This note concerns a small patch on a protein surface that asks for several kinds of chemistry at once. Arginines (Arg45 and Arg92) lie on one side and acidic residues (Asp78, Asp79 and Glu80) on another, with Trp73, Ile84 and Leu94 offering greasy surface and His95, Ser96 and Gly97 forming a loop between them. A binder must match the charges without giving up close packing. The target is a RICIN domain-containing protein from unclassified Streptomyces, and the binder is a nanobody. Everything here, structures and outcomes alike, is computed; nothing has been measured.

Residues are numbered sequentially along each chain as shown, not by an antibody scheme.

Target sequence: MGTKRCLAVPNDSTANGTQLFQWTCSNGTEQLWRLENVAGGNGDRYIVRNSNSQKCLAMPGASVEDGVQAIQWACSGDDEQVWIHDSIGRVRNLHSGKCLVVPSGSTTIGTRVIQWPCTTGDEQKWTW

Starting nanobody: QVQLVESGGGSAQPGGSLRLSCAVSGSISNVSPMGWFRQAPGKQRELVARIYANIGETNYADSVKGRFTISRDNGWNTVYLQSNSLKPEDSAVYYCNVKAYNRLLFRIQDYWGQGTQVTVSS

The predicted pose of the binder on its target:
């Protein structure tokens, strides 16, 4: 079972570096993300833009470390803001090679969304 | 700061081999692709080979597929280009390229080596 929650920017923040959490899904624009295709690969590379802030899903400091929480940041097109969306629903960072996950498959509201080595677990599968 | 130093260039006969090396130093903490580009006189710089080690992908220009192999050591300190079955059209200045995070600019930046000449006799 994948998470029944949404990736969200807390408090409608528009600031660079705002850390992202799992939250109850709503129609709020801070939880609405648009996948915008970018060149490369087999057409499976995207920037992921927040509808409220117009900022991009990113890994802070282009980190390659496990467990680092995802943020929003001004869209640059740099690799830490480019994600590979695969056929089983994983969202893999082009720079780090790691997948966007909710730790341990938690459904708890406010759980940090992090990068982690890619697996086939439902906690790494996202729908749009 | 990131510095790249190429070596291993030189002259070869058609069908010969050269192994290019690029020693990468400085604050390299979060490697994106590493690659080799080349530029012949009067031509644009072109991609030869690129390795995305963190996602397990390599890419090659069509003109070098099957002849050139890109690789890196375990620590991303050195990237290699094994260039086999060399042809006169492979003659060019070869440049190493790495993308790395620049903490002062808060951006991933391209870093380039000075270039190493490869000359294949015609």
């Amino acid at each position: 079972m994948g998470t029944k929650r949404c990736l969200a920017v807390p408090n409608d923040s528009t600031a660079n570096g705002t850390q992202l959490f799992q939250w109850t899904c709503s129609n709020g624009t801070e939880q609405l993300w648009r996948l915008e295709n970018v060149a490369g690969g087999n057409g499976d590379r995207y920037i992921v833009r927040n509808s409220n802030s117009q900022k991009c899903l990113a890994m802070p400091g282009a980190s390659v470390e496990d467990g680092v929480q995802a943020i929003q940041w001004a869209c640059s097109g740099d690799d830490e803001q480019v994600w590979i969306h695969d056929s089983i629903g994983r969202v893999r960072n082009l720079h780090s090679g790691k997948c966007l996950v909710v730790p341990s498959g938690s459904t708890t509201i406010g759980t940090r969304v992090i990068q982690w080595p890619c697996t086939t677990g439902d906690e790494q599968k996202w729908t749009w | 700061q990131v510095q790249l130093v190429e070596s291993g260039g030189g002259s070869a006969q058609p069908g010969g081999s050269l192994r290019l090396s690029c020693a990468v130093s400085g604050s390299i903490s979060n490697v994106s692709p590493m690659g080799w580009f080349r530029q012949a006189p009067g031509k644009q710089r072109e991609l030869v080979a690129r390795i995305y080690a963190n996602i397990g992908e390599t890419n090659y220009a069509d003109s070098v597929k099957g002849r050139f192999t890109i690789s890196r050591d375990n620590g991303w300190n050195t990237v290699y280009l094994q260039s086999n079955s060399l042809k006169p059209e492979d003659s060019a200045v070869y440049y190493c390229n790495v993308k790395a995070y620049n903490r002062l600019l808060f951006r991933i930046q391209d870093y380039w080596g000075q270039g190493t000449q490869v000359t294949v006799s015609s």

The starting nanobody reaches the target with all three of its loops. In CDR1, Asn30 lies near Ala62, Val64 and His95. In CDR2, Tyr52, Asn54, Ile55 and Glu57 face Leu94, the His95–Ser96 loop, Ile84 with Arg92, and Arg45 respectively. In CDR3, Tyr101, Phe106, Arg107 and Ile108 cover Gly61 to Ala62, Trp73 and the acidic stretch. This design is the first reference.

The first trial makes Ser32Arg + Ile55Arg. Ser32, in CDR1, only grazes target Asp79 and His95, while Ile55 packs against target Ile84 and Arg92. The pair is predicted to weaken binding, and the reference stays. The model gives no reliable placement for the variant, so its new contacts cannot be read. A likely contributor is that Arg55 brings positive charge towards target Arg92, though the trial cannot separate the two mutations.

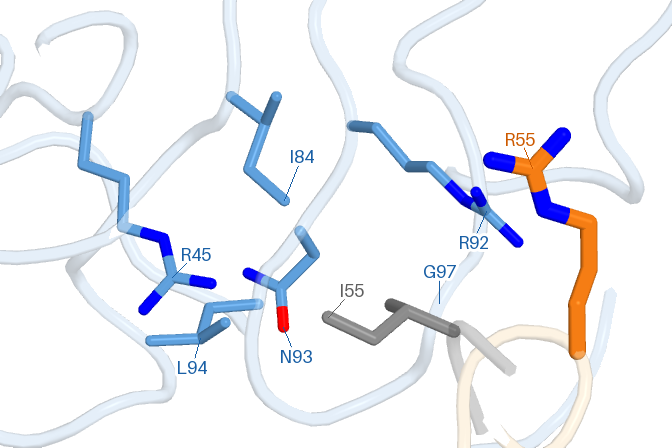
Close-up of Ile55Arg laid onto the earlier design's pose, with the old side chain gray, the new one orange and target residues Arg45, Ile84, Arg92, Asn93, Leu94 and Gly97 blue. Throughout, dashed lines are the polar contacts of just the one model drawn; only those that persist from model to model count as bonds in the text.

The second trial combines Pro33Ala + Ala53Pro + Phe106His. Pro33 lightly touches target Asp79, Ala53 has no steady contact, and Phe106 packs on target Trp73. Together they are predicted to strengthen binding, and all three carry forward in the new reference. None of the new side chains holds a steady contact itself. The gains lie elsewhere: Ser32 hydrogen-bonds to target His95, Ile55 packs on Leu94, and Lys99 forms a salt bridge with Asp79. Asn30 loses its packing on Val64 and its backbone hydrogen bond to His95. The contacts do not show which mutation matters.

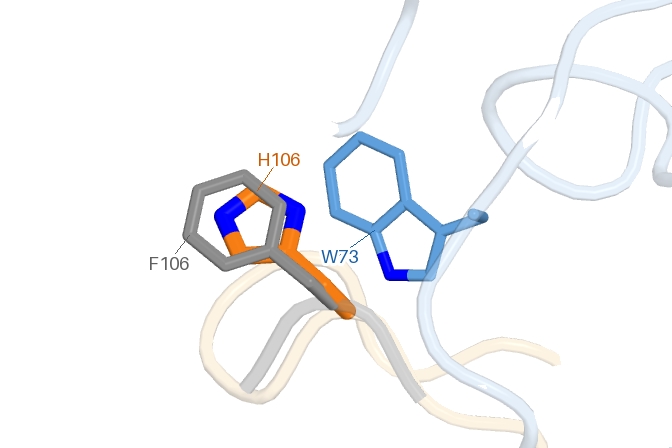
Close-up of Phe106His beside target residue Trp73.

Next comes Asn30Lys + Ile55Gln + Lys99Asp. In the reference, Asn30 makes light contact around target Gly61, Ala62, Val64 and His95, Ile55 packs on Arg92 and Leu94, and Lys99 is paired with Asp79. The trial is predicted to weaken binding by a large margin, so the reference is kept. No dependable arrangement remains from which to read contacts. Asp99 would set negative charge against target Asp79, a probable part of the loss, but the other two mutations may share the blame.

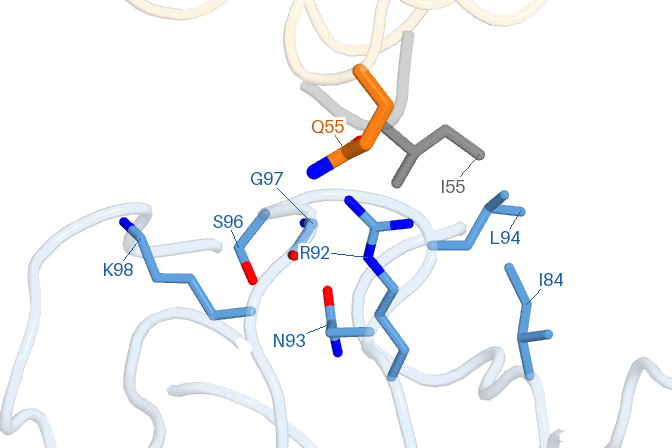
Close-up of Ile55Gln laid onto the earlier design's pose, with target residues Ile84, Arg92, Asn93, Leu94, Ser96, Gly97 and Lys98.

Thr58Ile is then tried alone. Thr58 belongs to CDR2 but has no steady contact with the target. Predicted binding is essentially unchanged, and the reference remains as it was. Ile58 makes no steady contact either, which plausibly explains why added greasy surface brings no benefit here.

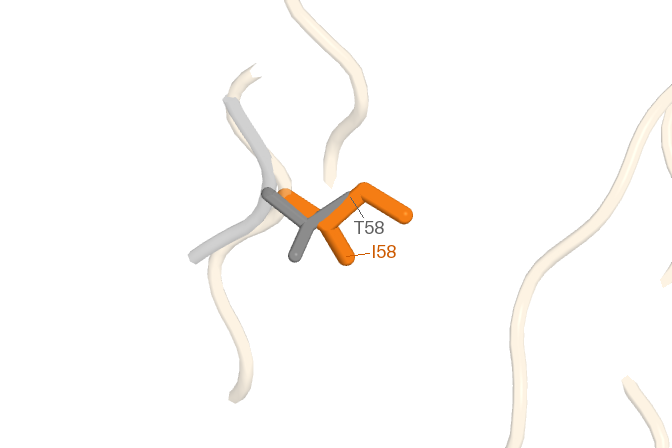
Close-up of Thr58Ile, where no target residue is close enough to be drawn.

The fifth trial pairs Ile55Asp + Ile108Lys. Ile55 packs on target Arg92 and Leu94. Ile108, in CDR3, packs among Ala62, Asp78, Asp79 and His95, and its backbone hydrogen-bonds to Asp78. Binding is predicted to be far weaker, and neither mutation is kept. The variant has no trustworthy pose. Each new charge has an opposite charge nearby on the target, so the result suggests that such attraction does not make up for the lost greasy packing, at least when both positions change.

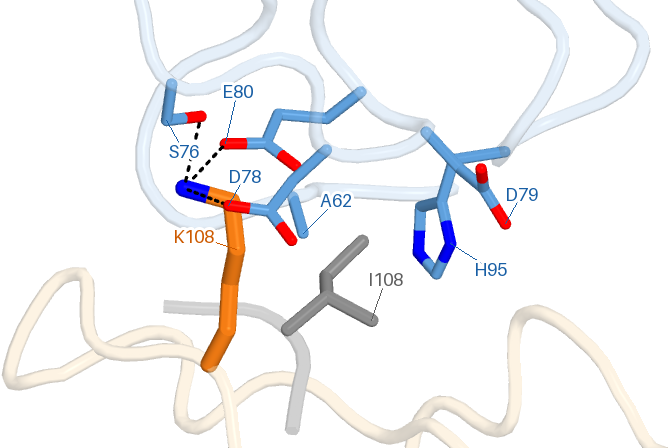
Close-up of Ile108Lys, with target residues Ala62, Ser76, Asp78, Asp79, Glu80 and His95.

In the sixth trial the mutations are Ser32Tyr + Glu57Lys. Ser32 now hydrogen-bonds to and packs against target Asp79 and His95, while Glu57 holds a salt bridge with Arg45. The model predicts a large loss of binding, and the reference stands. Again the new side chains cannot be placed with confidence. Lys57 would face target Arg45 with like charge, a reasonable suspect, although the much bulkier Tyr32 could also contribute.

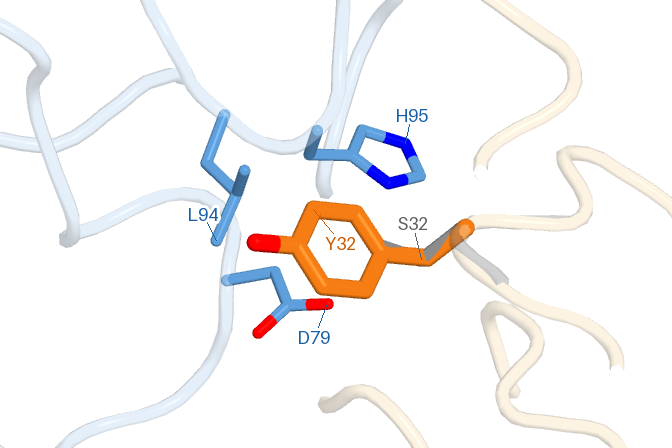
Close-up of Ser32Tyr laid onto the earlier design's pose, with target residues Asp79, Leu94 and His95.

A subtler change follows, Ile108Leu, at the residue that packs on target Ala62, Asp78, Asp79 and His95. This single mutation is predicted to weaken binding, plainly though not drastically, and Ile108 is retained. Leu108 still packs on Ala62, Asp78 and Asp79, but the contact with His95 and the backbone hydrogen bond to Asp78 disappear. Lys99 loses its salt bridge with Asp79, and Arg107 loses both its packing and its salt bridge with Asp78. Since the two side chains are equally greasy and similar in size, the difference probably lies in their shape.

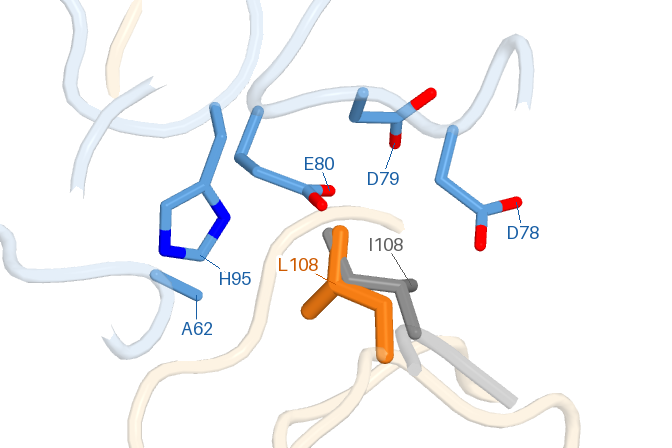
Close-up of Ile108Leu, with target residues Ala62, Asp78, Asp79, Glu80 and His95.

The eighth trial makes Glu57Gln + Lys99Arg, altering the salt-bridge partners of target Arg45 and Asp79. The pair is predicted to strengthen binding, and both mutations enter the reference. Gln57 replaces the salt bridge to Arg45 with a hydrogen bond, and Arg99 preserves the one to Asp79. Asn30 gains a hydrogen bond to His95, and Tyr52 now hydrogen-bonds to and packs on Arg45, while Ile108 gives up its packing on Ala62 and His95. Arg99 keeps the positive charge that suits Asp79, but the separate contributions remain unknown.

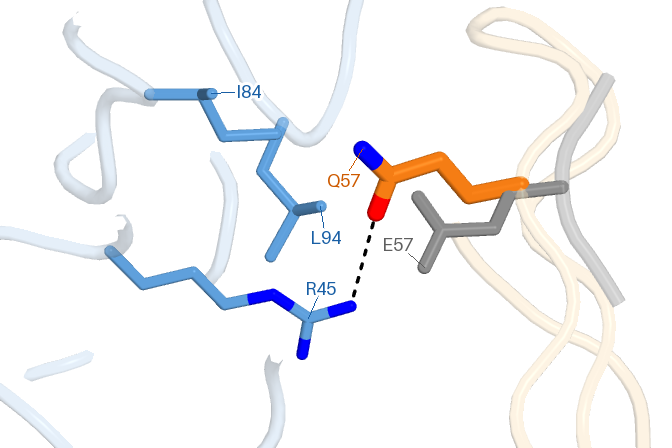
Close-up of Glu57Gln, with target residues Arg45, Ile84 and Leu94.

Ser32Arg returns, this time alone. In the present reference, Ser32 hydrogen-bonds to and packs on target Asp79 and His95. The mutation is predicted to weaken binding severely, so Ser32 stays. No firm pose survives to show where Arg32 goes. Its positive charge should suit Asp79, so its much greater size is the likelier problem.

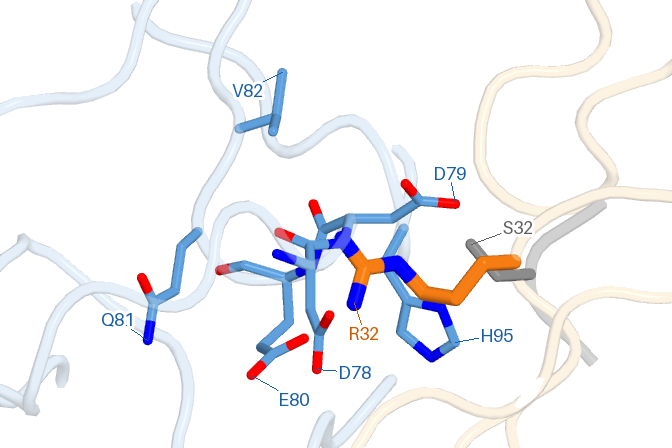
Close-up of Ser32Arg laid onto the earlier design's pose, with target residues Asp78, Asp79, Glu80, Gln81, Val82 and His95.

Another trial joins Ser32Ala + Asn54His + Arg107Lys. Beyond the Ser32 contacts just described, the side chain of Asn54 hydrogen-bonds to the backbone of target His95 and packs on Ser96, and Arg107 packs on Ser76 and Asp78 with a salt bridge to Asp78. Predicted binding drops sharply, and the reference does not change. The model cannot settle the altered interface. Ala32 has no side-chain group able to hydrogen-bond, which may contribute, but three simultaneous mutations leave the cause open.

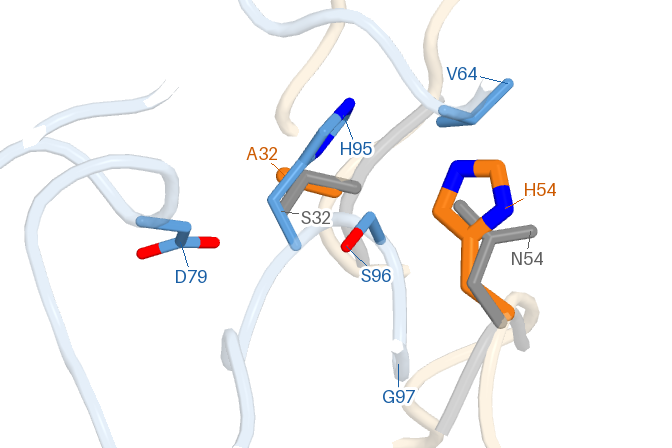
Close-up of Asn54His and Ser32Ala laid onto the earlier design's pose, with target residues Val64, Asp79, His95, Ser96 and Gly97.

Tyr52Asp tests a single CDR2 position, where Tyr52 hydrogen-bonds to target Arg45 and packs on both Arg45 and Leu94. Binding is predicted to weaken greatly, and Tyr52 is kept. No reliable contacts can be assigned to Asp52. Its charge is opposite to that of Arg45, so the loss of the broad aromatic surface is the more probable reason.

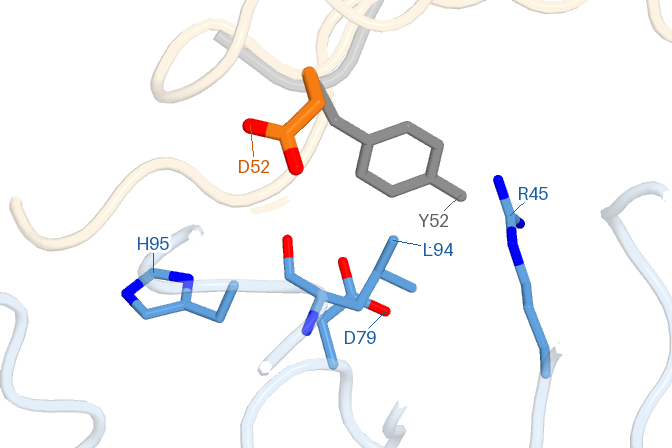
Close-up of Tyr52Asp laid onto the earlier design's pose, with target residues Arg45, Asp79, Leu94 and His95.

The twelfth trial brings together Ser32Tyr + Asn54Arg + Ile108Ser. Ser32 contacts target Asp79 and His95, Asn54 holds the His95 backbone and Ser96, and Ile108 packs on Asp78 and Asp79 while its backbone hydrogen-bonds to Asp78. The combination is predicted to weaken binding by a wide margin and is set aside. Its pose is too uncertain to interpret. Ser108 offers less greasy surface than Ile108, one possible factor among three.

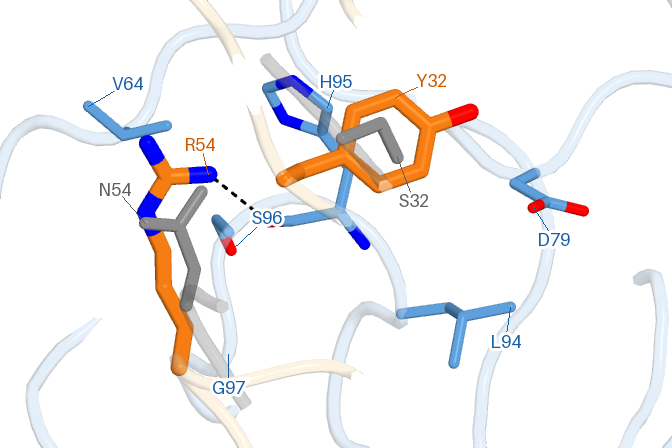
Close-up of Asn54Arg and Ser32Tyr, with target residues Val64, Asp79, Leu94, His95, Ser96 and Gly97.

Tyr52Leu + Tyr101His changes two aromatic residues. Tyr52 bonds to and packs on target Arg45 and also covers Leu94, while Tyr101, in CDR3, packs on Gly61 and Ala62. The predicted effect is a severe weakening, and both tyrosines stay in the reference. The interface again lacks a credible pose. Leu52 remains greasy but cannot make a side-chain hydrogen bond to Arg45, which may be part of the cost; the share due to His101 is unknown.

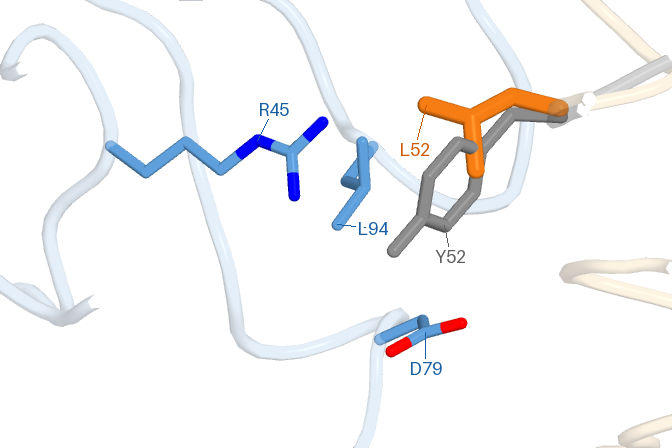
Close-up of Tyr52Leu laid onto the earlier design's pose, with target residues Arg45, Asp79 and Leu94.

Ile55Trp is the next single mutation. Ile55 packs on target Arg92, Leu94 and Gly97. The change is predicted to strengthen binding, and Trp55 joins the reference. It packs on Ile84, Arg92, Ser96 and Gly97, and its side chain hydrogen-bonds to the backbone of Leu94. His106 also gains packing on Trp73, while Tyr52 loses its packing on Arg45. The larger aromatic surface, which can also hydrogen-bond, probably accounts for the gain.

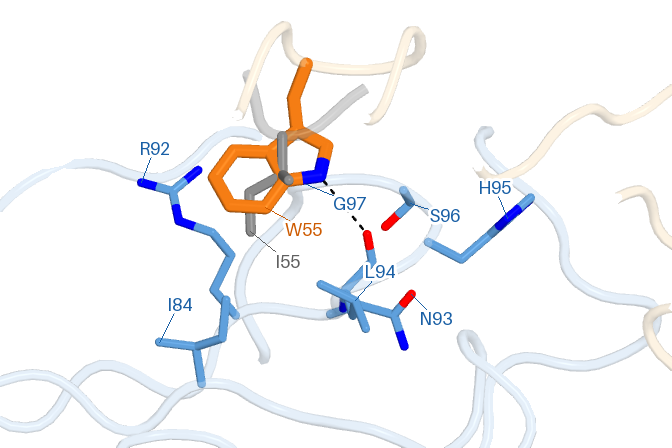
Close-up of Ile55Trp, with target residues Ile84, Arg92, Asn93, Leu94, His95, Ser96 and Gly97.

In CDR3, Tyr101Arg + Arg107Phe alters the residue packed on target Gly61 and Ala62 and the one that packs on Ser76 and Asp78 and forms a salt bridge with Asp78. Binding is predicted to be much weaker, and the reference is unchanged. No confident contacts emerge for either new side chain. Phe107 cannot pair with the charge of Asp78, a likely contributor, though Arg101 may matter too.

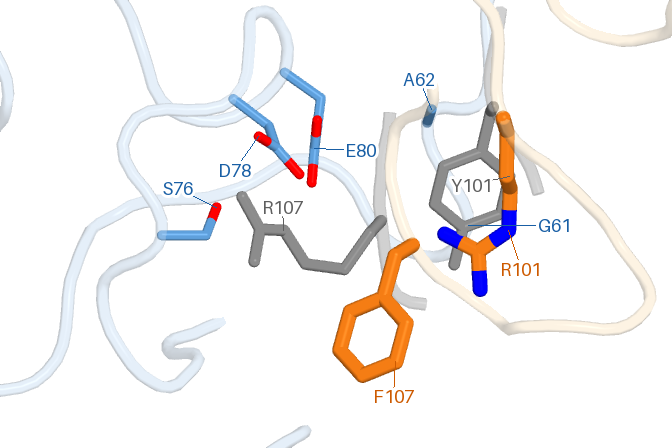
Close-up of Tyr101Arg and Arg107Phe laid onto the earlier design's pose, with target residues Gly61, Ala62, Ser76, Asp78 and Glu80.

The sixteenth trial makes Asn54Arg + Trp55Val + Arg107Gly. It alters Asn54 at the His95 backbone and Ser96, Trp55 across Ile84, Arg92, Ser96 and Gly97, and Arg107 at Ser76 and Asp78. A large loss of binding is predicted, and the reference is retained. The variant cannot be placed reliably. Val55 offers much less surface than Trp55, and Gly107 has no charge for Asp78; either could contribute, as could Arg54.

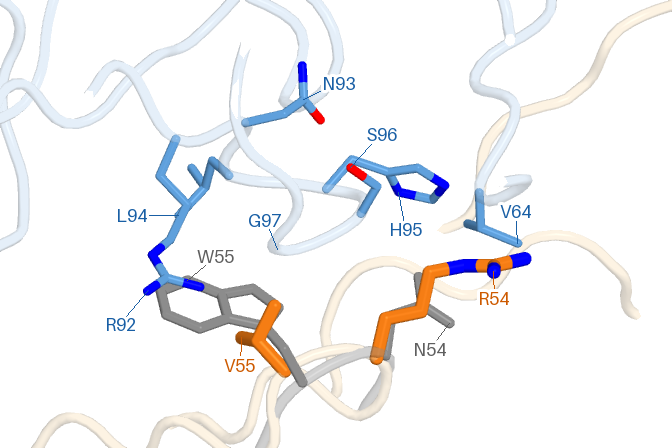
Close-up of Trp55Val and Asn54Arg laid onto the earlier design's pose, with target residues Val64, Arg92, Asn93, Leu94, His95, Ser96 and Gly97.

The best design overall is therefore the reference carrying Pro33Ala, Ala53Pro, Ile55Trp, Glu57Gln, Lys99Arg and Phe106His. It is predicted to bind far more strongly than the starting nanobody, with moderate confidence in its modelled interface.

Best nanobody: QVQLVESGGGSAQPGGSLRLSCAVSGSISNVSAMGWFRQAPGKQRELVARIYPNWGQTNYADSVKGRFTISRDNGWNTVYLQSNSLKPEDSAVYYCNVRAYNRLLHRIQDYWGQGTQVTVSS

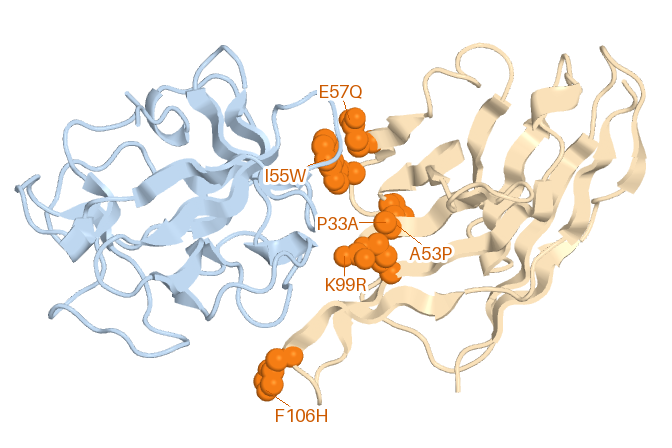
The whole final complex, with the target pale blue, the binder pale orange and the side chains that differ from the start shown as orange spheres.

For this target, the predictions favor a broad aromatic residue at position 55, where tryptophan improves on isoleucine; the charged, polar or smaller replacements all fare worse, though always alongside other mutations. Position 52 favors tyrosine, which combines aromatic surface with a hydrogen bond to target Arg45; aspartate alone is costly there. Position 32 favors a small serine that reaches Asp79 and His95, and arginine alone is strongly disfavored. At position 108, isoleucine is preferred even to leucine.

Other lessons are less certain because mutations came together. Positive charge at 99 and 107 suits Asp79 and Asp78, and arginine is the residue present at both in the best design. Asn54 and Tyr101 appear worth keeping, against the His95–Ser96 loop and against Gly61 and Ala62. Glutamine at 57 and histidine at 106 are compatible with improvement, but neither is proven to cause it. The main things to avoid are like charges facing each other, bulk at position 32, and trading well-packed surface for a lone charge. Thr58, which touches nothing, offers little to gain from added greasiness.